Client: Which surface does my nanobody cover? The target is a ribbon-helix-helix domain protein, the antitoxin component of a toxin-antitoxin system.

Target sequence: MEKKIKTGEKEVKMVSIKVTEDFLDKFDLSVRYEAGTVLEFDEERAQDVVGRGLAEYAEPELPQG

Starting nanobody: EVQLQASGGGLVQAGGSLRLSCAASGRTSSIDIMAWFRQAPGKEREFVTAIRWSDGSTSYTDSVKGRFTISRDNAKNTVYLEMNSLKPEDTAVYYCATDGPRGWGLPLRASGYDYWGQGTQVTVSS

Here is the predicted structure of the unmutated complex.
Amino acid sequence: MEKKIKTGEKEVKMVSIKVTEDFLDKFDLSVRYEAGTVLEFDEERAQDVVGRGLAEYAEPELPQG
Amino acid sequence: EVQLQASGGGLVQAGGSLRLSCAASGRTSSIDIMAWFRQAPGKEREFVTAIRWSDGSTSYTDSVKGRFTISRDNAKNTVYLEMNSLKPEDTAVYYCATDGPRGWGLPLRASGYDYWGQGTQVTVSS
């Protein structure tokens, strides 16, 4: 029985990144990510922009006391 | 390899208009992004606008929004930059550029682009 329309597993792991240089979504240029913004991306997109120096991994917004 | 040729620059009075062209040749099937940069005397090249061939989506730097329009002609492998309401601060050498086969993000810095055309001078007199 291999009929799977939708998996029962978590499909996408989201990670927090902080943009360090402005960049655009290459597949929709109307979308611009500005330096200083903290966002959540899927792992693939995060690895791309972090690996290219456009962003860095960030902790979720969480105070440490 | 991709070759880019920008043209259409000139001298125009403030408030005037110009239309720049950037024609692509060579291995054009691998390019999807075309961008315009400009370089004023004593300044670094700065991003002006970009268009995506496949869907026509665009981005503009804030200082040109509402005055400049980028468009494409896929049959001619050419993009156009229609510049209206020109100001002396728009005076620069204008370059077209394309990125390489790089990931999902598109940088706005000139160093993120692999191929560049010769510049075309735009001079806006007051």
């Amino acid at each position: 029985m291999e009929k799977k329309i939708k998996t029962g597993e978590k499909e996408v792991k989201m990670v927090s990144i902080k943009v360090t240089e402005d960049f655009l979504d290459k597949f929709d240029l109307s979308v611009r990510y500005e330096a200083g913004t903290v966002l959540e991306f899927d792992e693939e997109r995060a690895q791309d922009v972090v690996g290219r120096g456009l962003a860095e991994y960030a902790e979720p917004e969480l105070p440490q006391g | 390899e991709v070759q880019l040729q920008a043209s259409g620059g000139g001298l125009v009075q403030a408030g005037g208009s110009l239309r720049l062209s950037c024609a692509a040749s060579g291995r054009t099937s691998s390019i999807d992004i075309m961008a315009w940069f400009r370089q004023a005397p004593g300044k670094e090249r700065e991003f002006v606008t970009a268009i995506r061939w496949s869907d026509g989506s665009t981005s503009y730097t804030d200082s040109v929004k509402g005055r400049f329009t980028i468009s494409r002609d896929n049959a001619k492998n050419t993009v156009y930059l229609e510049m209206n309401s020109l100001k002396p601060e728009d005076t620069a050498v204008y370059y077209c550029a394309t990125d390489g086969p790089r990931g999902w993000g598109l940088p706005l810095r000139a160093s993120g682009y692999d191929y560049w055309g010769q510049g075309t001078q735009v001079t806006v007199s007051s």

Consultant: It covers a loop running from E21 to L29, a strand at F41, and a helix carrying R45, D48, V49 and R52. Numbering is sequential along each chain, without an antibody scheme. All structures and outcomes here are computed, and none comes from an assay.

Client: Binder S59, in CDR2, rests against target L24 and L29. Does S59I favour complex formation?

Consultant: It is predicted to disfavour it. Isoleucine reaches both leucines, but binder W104 loses target F23 and its hydrogen bond to D25. Branching near the backbone may shift the fit.

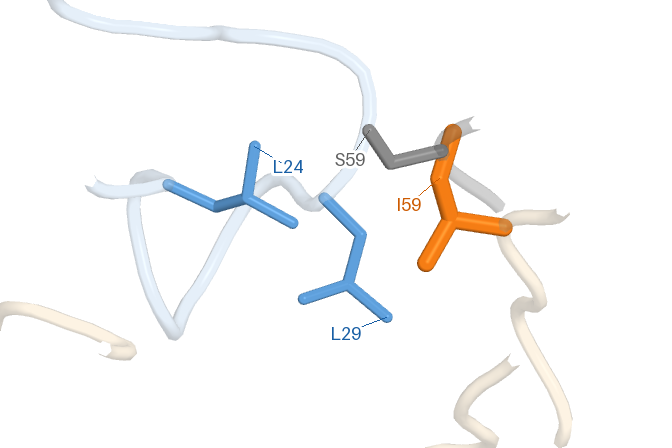
S59I beside target L24 and L29, with the old side chain gray, the new one orange and target residues blue. Each close-up shows one of several predicted models, with close polar atoms joined by dashes; the text follows the consensus of the predictions, so the two can differ.

Client: Binder T58 only grazes target L29 and S30. Is T58M worth it?

Consultant: Not for binding; no difference is expected. Methionine stays just as peripheral.

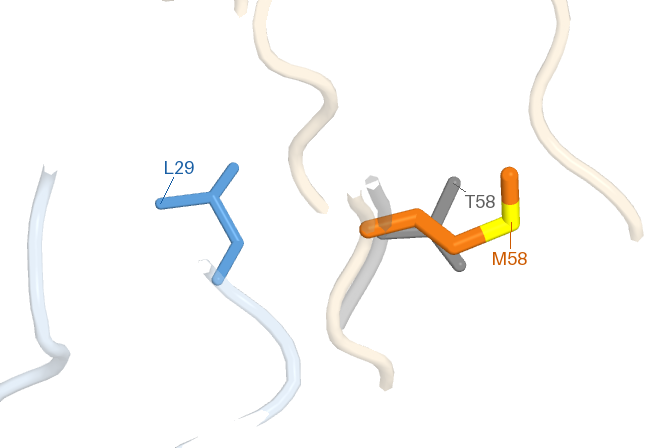
T58M with target L29.

Client: In CDR1, I33 lies against target K26 and L29. Would I33L disrupt binding?

Consultant: Yes, severely, in the prediction. Leucine keeps L29 but loses K26, and binder R52 and S59 each lose a contact. Side-chain shape seems to matter here.

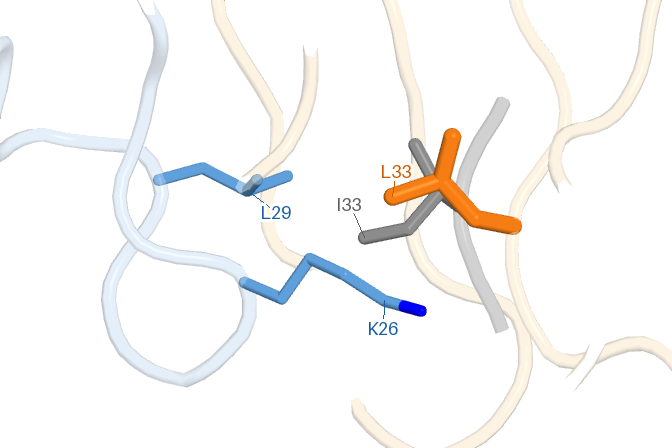
I33L with target K26 and L29.

Client: In CDR3, G103 brushes target K26, D48 and R52, while R109 forms a salt bridge with target E21. Will the G103K, R109E mutant bind worse?

Consultant: Yes, far worse by prediction, with no reliable bound structure. Glutamate could repel E21, and lysine could crowd a positive patch, but the two effects can't be separated.

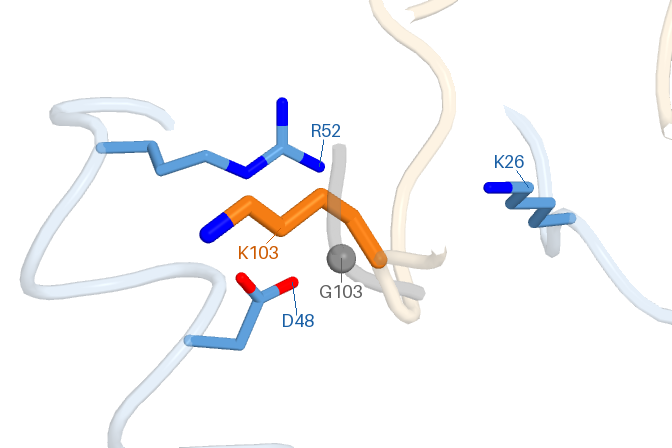
G103K with target K26, D48 and R52.

Client: Does G103H alone, at that lightly touching glycine, enhance affinity over the parent?

Consultant: No, predicted affinity falls. Histidine meets target D48 and R52, and its backbone hydrogen-bonds to K26. Those contacts don't explain the loss; the loop may need glycine's flexibility.

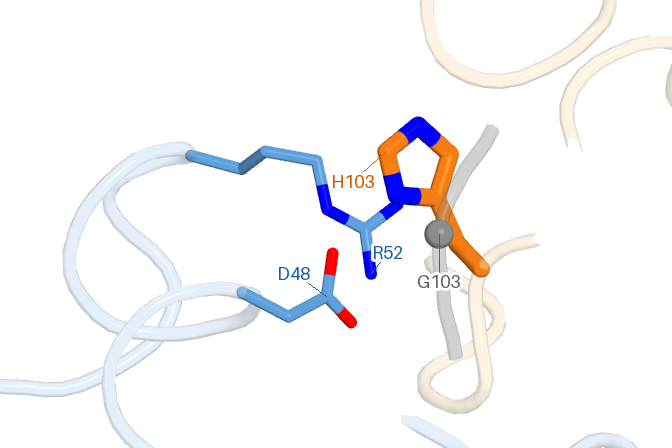
G103H with target D48 and R52.

Client: The binder's own R52 hydrogen-bonds to the backbone of target K26 and leans on F27 and L29. Is the complex favoured by R52F?

Consultant: It is strongly disfavoured in the model, and no credible arrangement emerges. Phenylalanine's side chain cannot donate that hydrogen bond, which is a plausible cause.

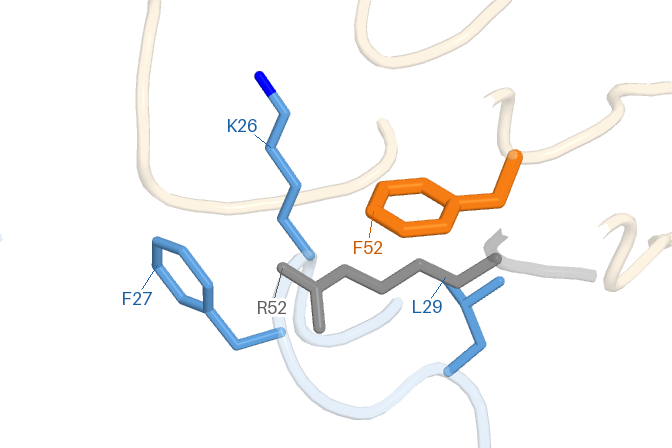
Binder R52F with target K26, F27 and L29.

Client: Binder D55 skims target F27. Binder L106 contacts target L24 and K26, pairing backbones with L24. Is D55Y with L106G worth it?

Consultant: Probably not; binding is predicted to drop steeply, leaving the placement uncertain. Glycine removes a hydrophobic side chain and may loosen the pairing, though D55Y could also contribute.

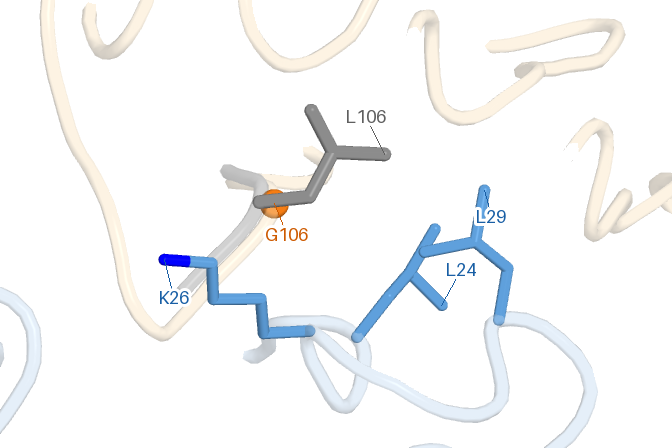
L106G with target L24, K26 and L29.

Client: Binder R102 hydrogen-bonds to target K26 through its backbone. Would R102Q disrupt binding?

Consultant: No, modelled binding looks undisturbed. Glutamine only brushes K26, so the arginine and that bond seem dispensable.

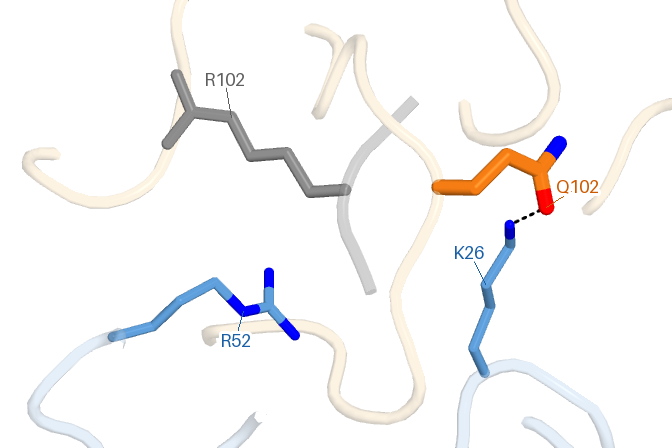
R102Q with target K26 and R52.

Client: The backbone of binder G105 hydrogen-bonds to target D48 and R52. Will G105D bind worse?

Consultant: No, it is predicted to bind better, and it becomes the parent. Aspartate forms a salt bridge with target R45, hydrogen-bonds to the K26 backbone and nestles against F23 and V49. These gains apparently outweigh the nearby negative charges of target D25 and D48, and the loss of binder D99's salt bridge to K26.

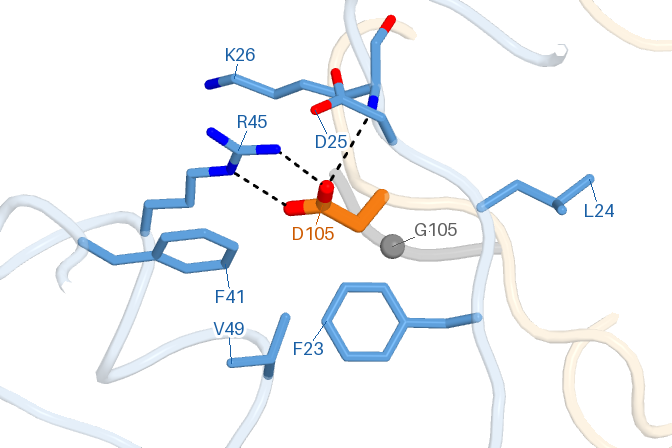
G105D among target F23, D25, K26, R45 and V49.

Client: In this parent, binder G100 has no lasting target contact, and W104 sits against target E44 and D48. Does G100P with W104R enhance affinity?

Consultant: Yes, predicted affinity rises, and both changes carry forward. Arginine forms a salt bridge with D48 and lies along target R52 despite their like charges. Proline makes no steady contact but may stiffen CDR3. Neither change can be credited alone.

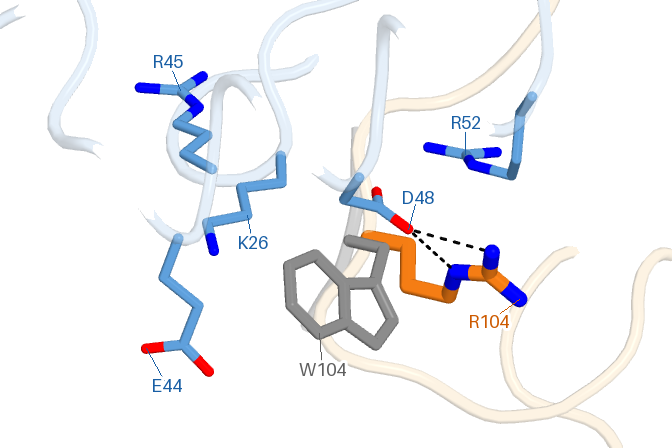
W104R with target E44, D48 and R52.

Client: Binder T58 still just grazes target L29 and S30. Does T58D favour the complex or disfavour it?

Consultant: Neither, according to the prediction. Aspartate remains at the edge, with no evident charged partner.

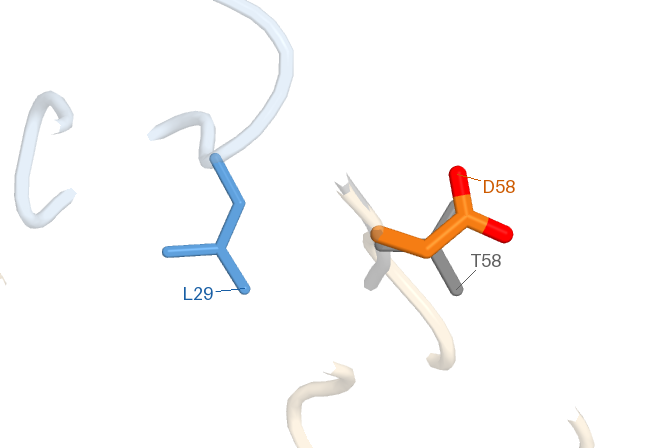
T58D with target L29.

Client: Binder D99 now lacks a steady target contact. Is D99F worth it?

Consultant: Probably, yes. A gain in binding is predicted, making this the parent. Phenylalanine only skims target R52, while binder L106 picks up L29. These contacts explain little; replacing an idle charge may help the loop settle.

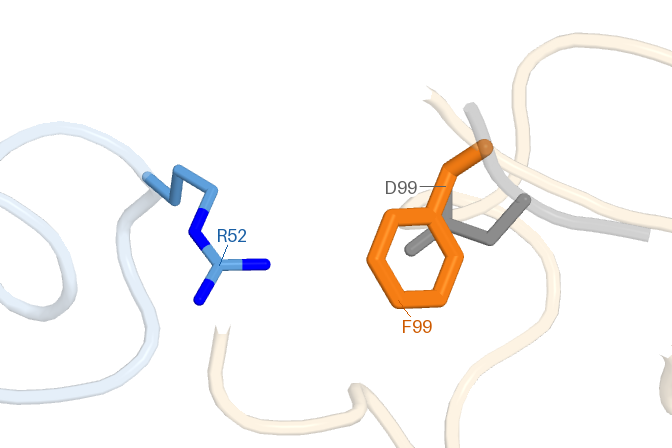
D99F with target R52.

Client: Binder D105 holds its salt bridge to target R45 and its hydrogen bond to the K26 backbone. Would D105Y disrupt binding?

Consultant: Yes, the predicted loss is large. Tyrosine reaches target Y33 and F41 and hydrogen-bonds to R45, but the salt bridge and the K26 bond go. Binder R104 also loses its bridge to D48. The added ring contacts apparently can't replace those charge pairs.

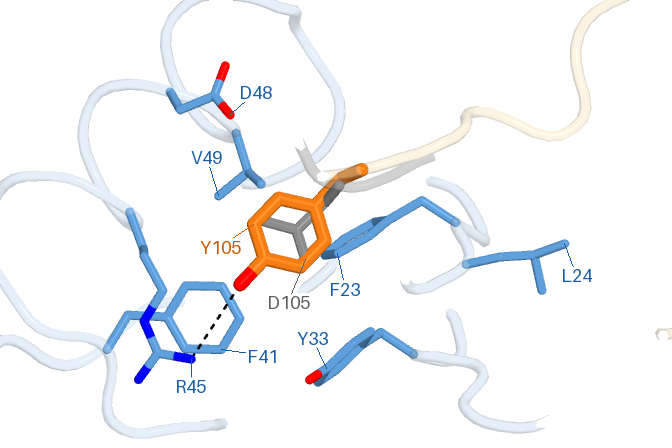
D105Y among target F23, Y33, F41, R45 and V49.

Client: Binder S59 now touches target L29 and hydrogen-bonds to its backbone. Will S59M bind worse?

Consultant: No, about equally in the model. Methionine trades that bond for contact with L24, and binder L108 loses a backbone bond to target D22. Its flexible chain may fit more easily than isoleucine did, although the parents differ.

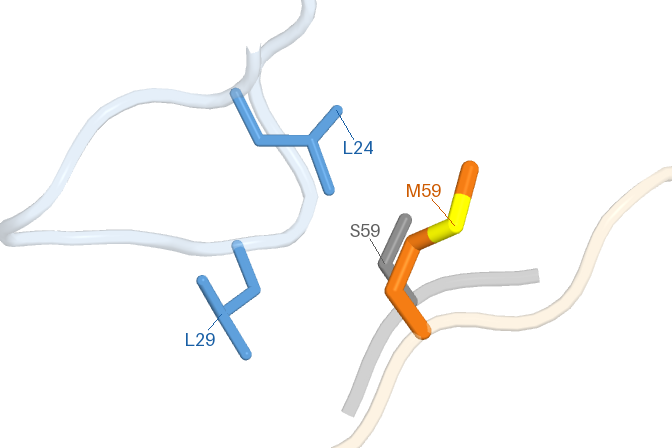
S59M with target L24 and L29.

Client: Binder P107 rests on target L54. Binder L108 pairs backbones with target D22 and contacts F23, L24 and R32. Does P107Q with L108G enhance affinity?

Consultant: No, predicted affinity is greatly diminished. Glutamine keeps L54, but glycine retains only a faint touch on D22. That suggests the missing leucine matters, though losing proline's rigidity could too.

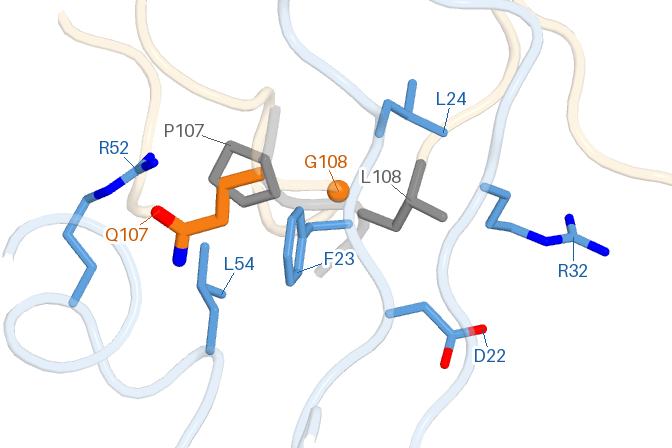
P107Q and L108G with target D22, F23, L24, R32 and L54.

Client: Binder T58 has only a glancing contact with target L29. Is complex formation favoured by T58Y?

Consultant: Formation is predicted to be unaffected. Even tyrosine hardly reaches L29, so this side chain probably points away from the interface.

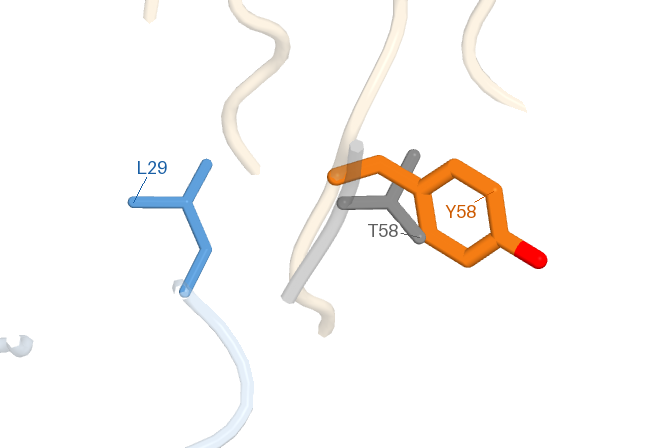
T58Y with target L29.

Client: Which design comes out best?

Consultant: The one carrying D99F, G100P, W104R and G105D. It is predicted to bind far better than the starting nanobody, with a confidently modelled interface.

Its sequence: EVQLQASGGGLVQAGGSLRLSCAASGRTSSIDIMAWFRQAPGKEREFVTAIRWSDGSTSYTDSVKGRFTISRDNAKNTVYLEMNSLKPEDTAVYYCATFPPRGRDLPLRASGYDYWGQGTQVTVSS

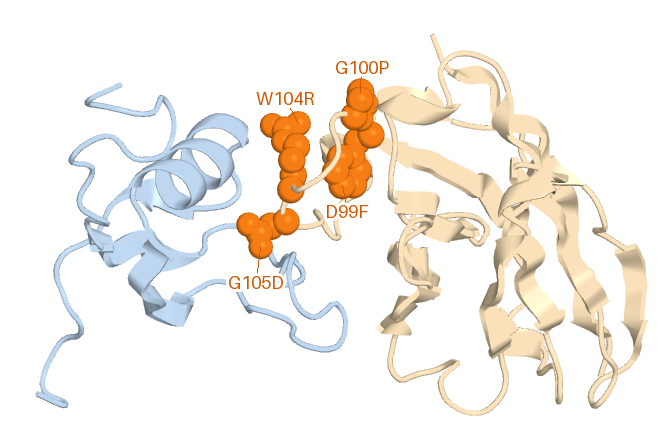
The final complex, with the target pale blue, the binder pale orange and side chains that differ from the start as orange spheres.

Client: So what does this target want from a binder?

Consultant: The predictions favour an interface carried mainly by CDR3. Facing the helix, they favour aspartate at binder 105 for target R45, and arginine at 104 for D48, though that arginine arrives together with P100. Phenylalanine is preferred to aspartate at 99.

Along the target's loop, the best design uses leucines at 106 and 108 for hydrophobic contact and backbone pairing with L24 and D22. Binder P107 covers target L54, and R109 pairs with E21. The evidence for these four comes from double mutants, so their individual weights are uncertain.

Outside CDR3, the predictions favour keeping I33 and the binder's R52, which grips the target's K26 backbone. Serine or methionine suits 59, and the replacements tried at 58 and 102 make little difference. They argue against leucine at 33, isoleucine at 59, phenylalanine at 52, histidine in place of G103 and tyrosine at 105, even where a mutant adds contacts.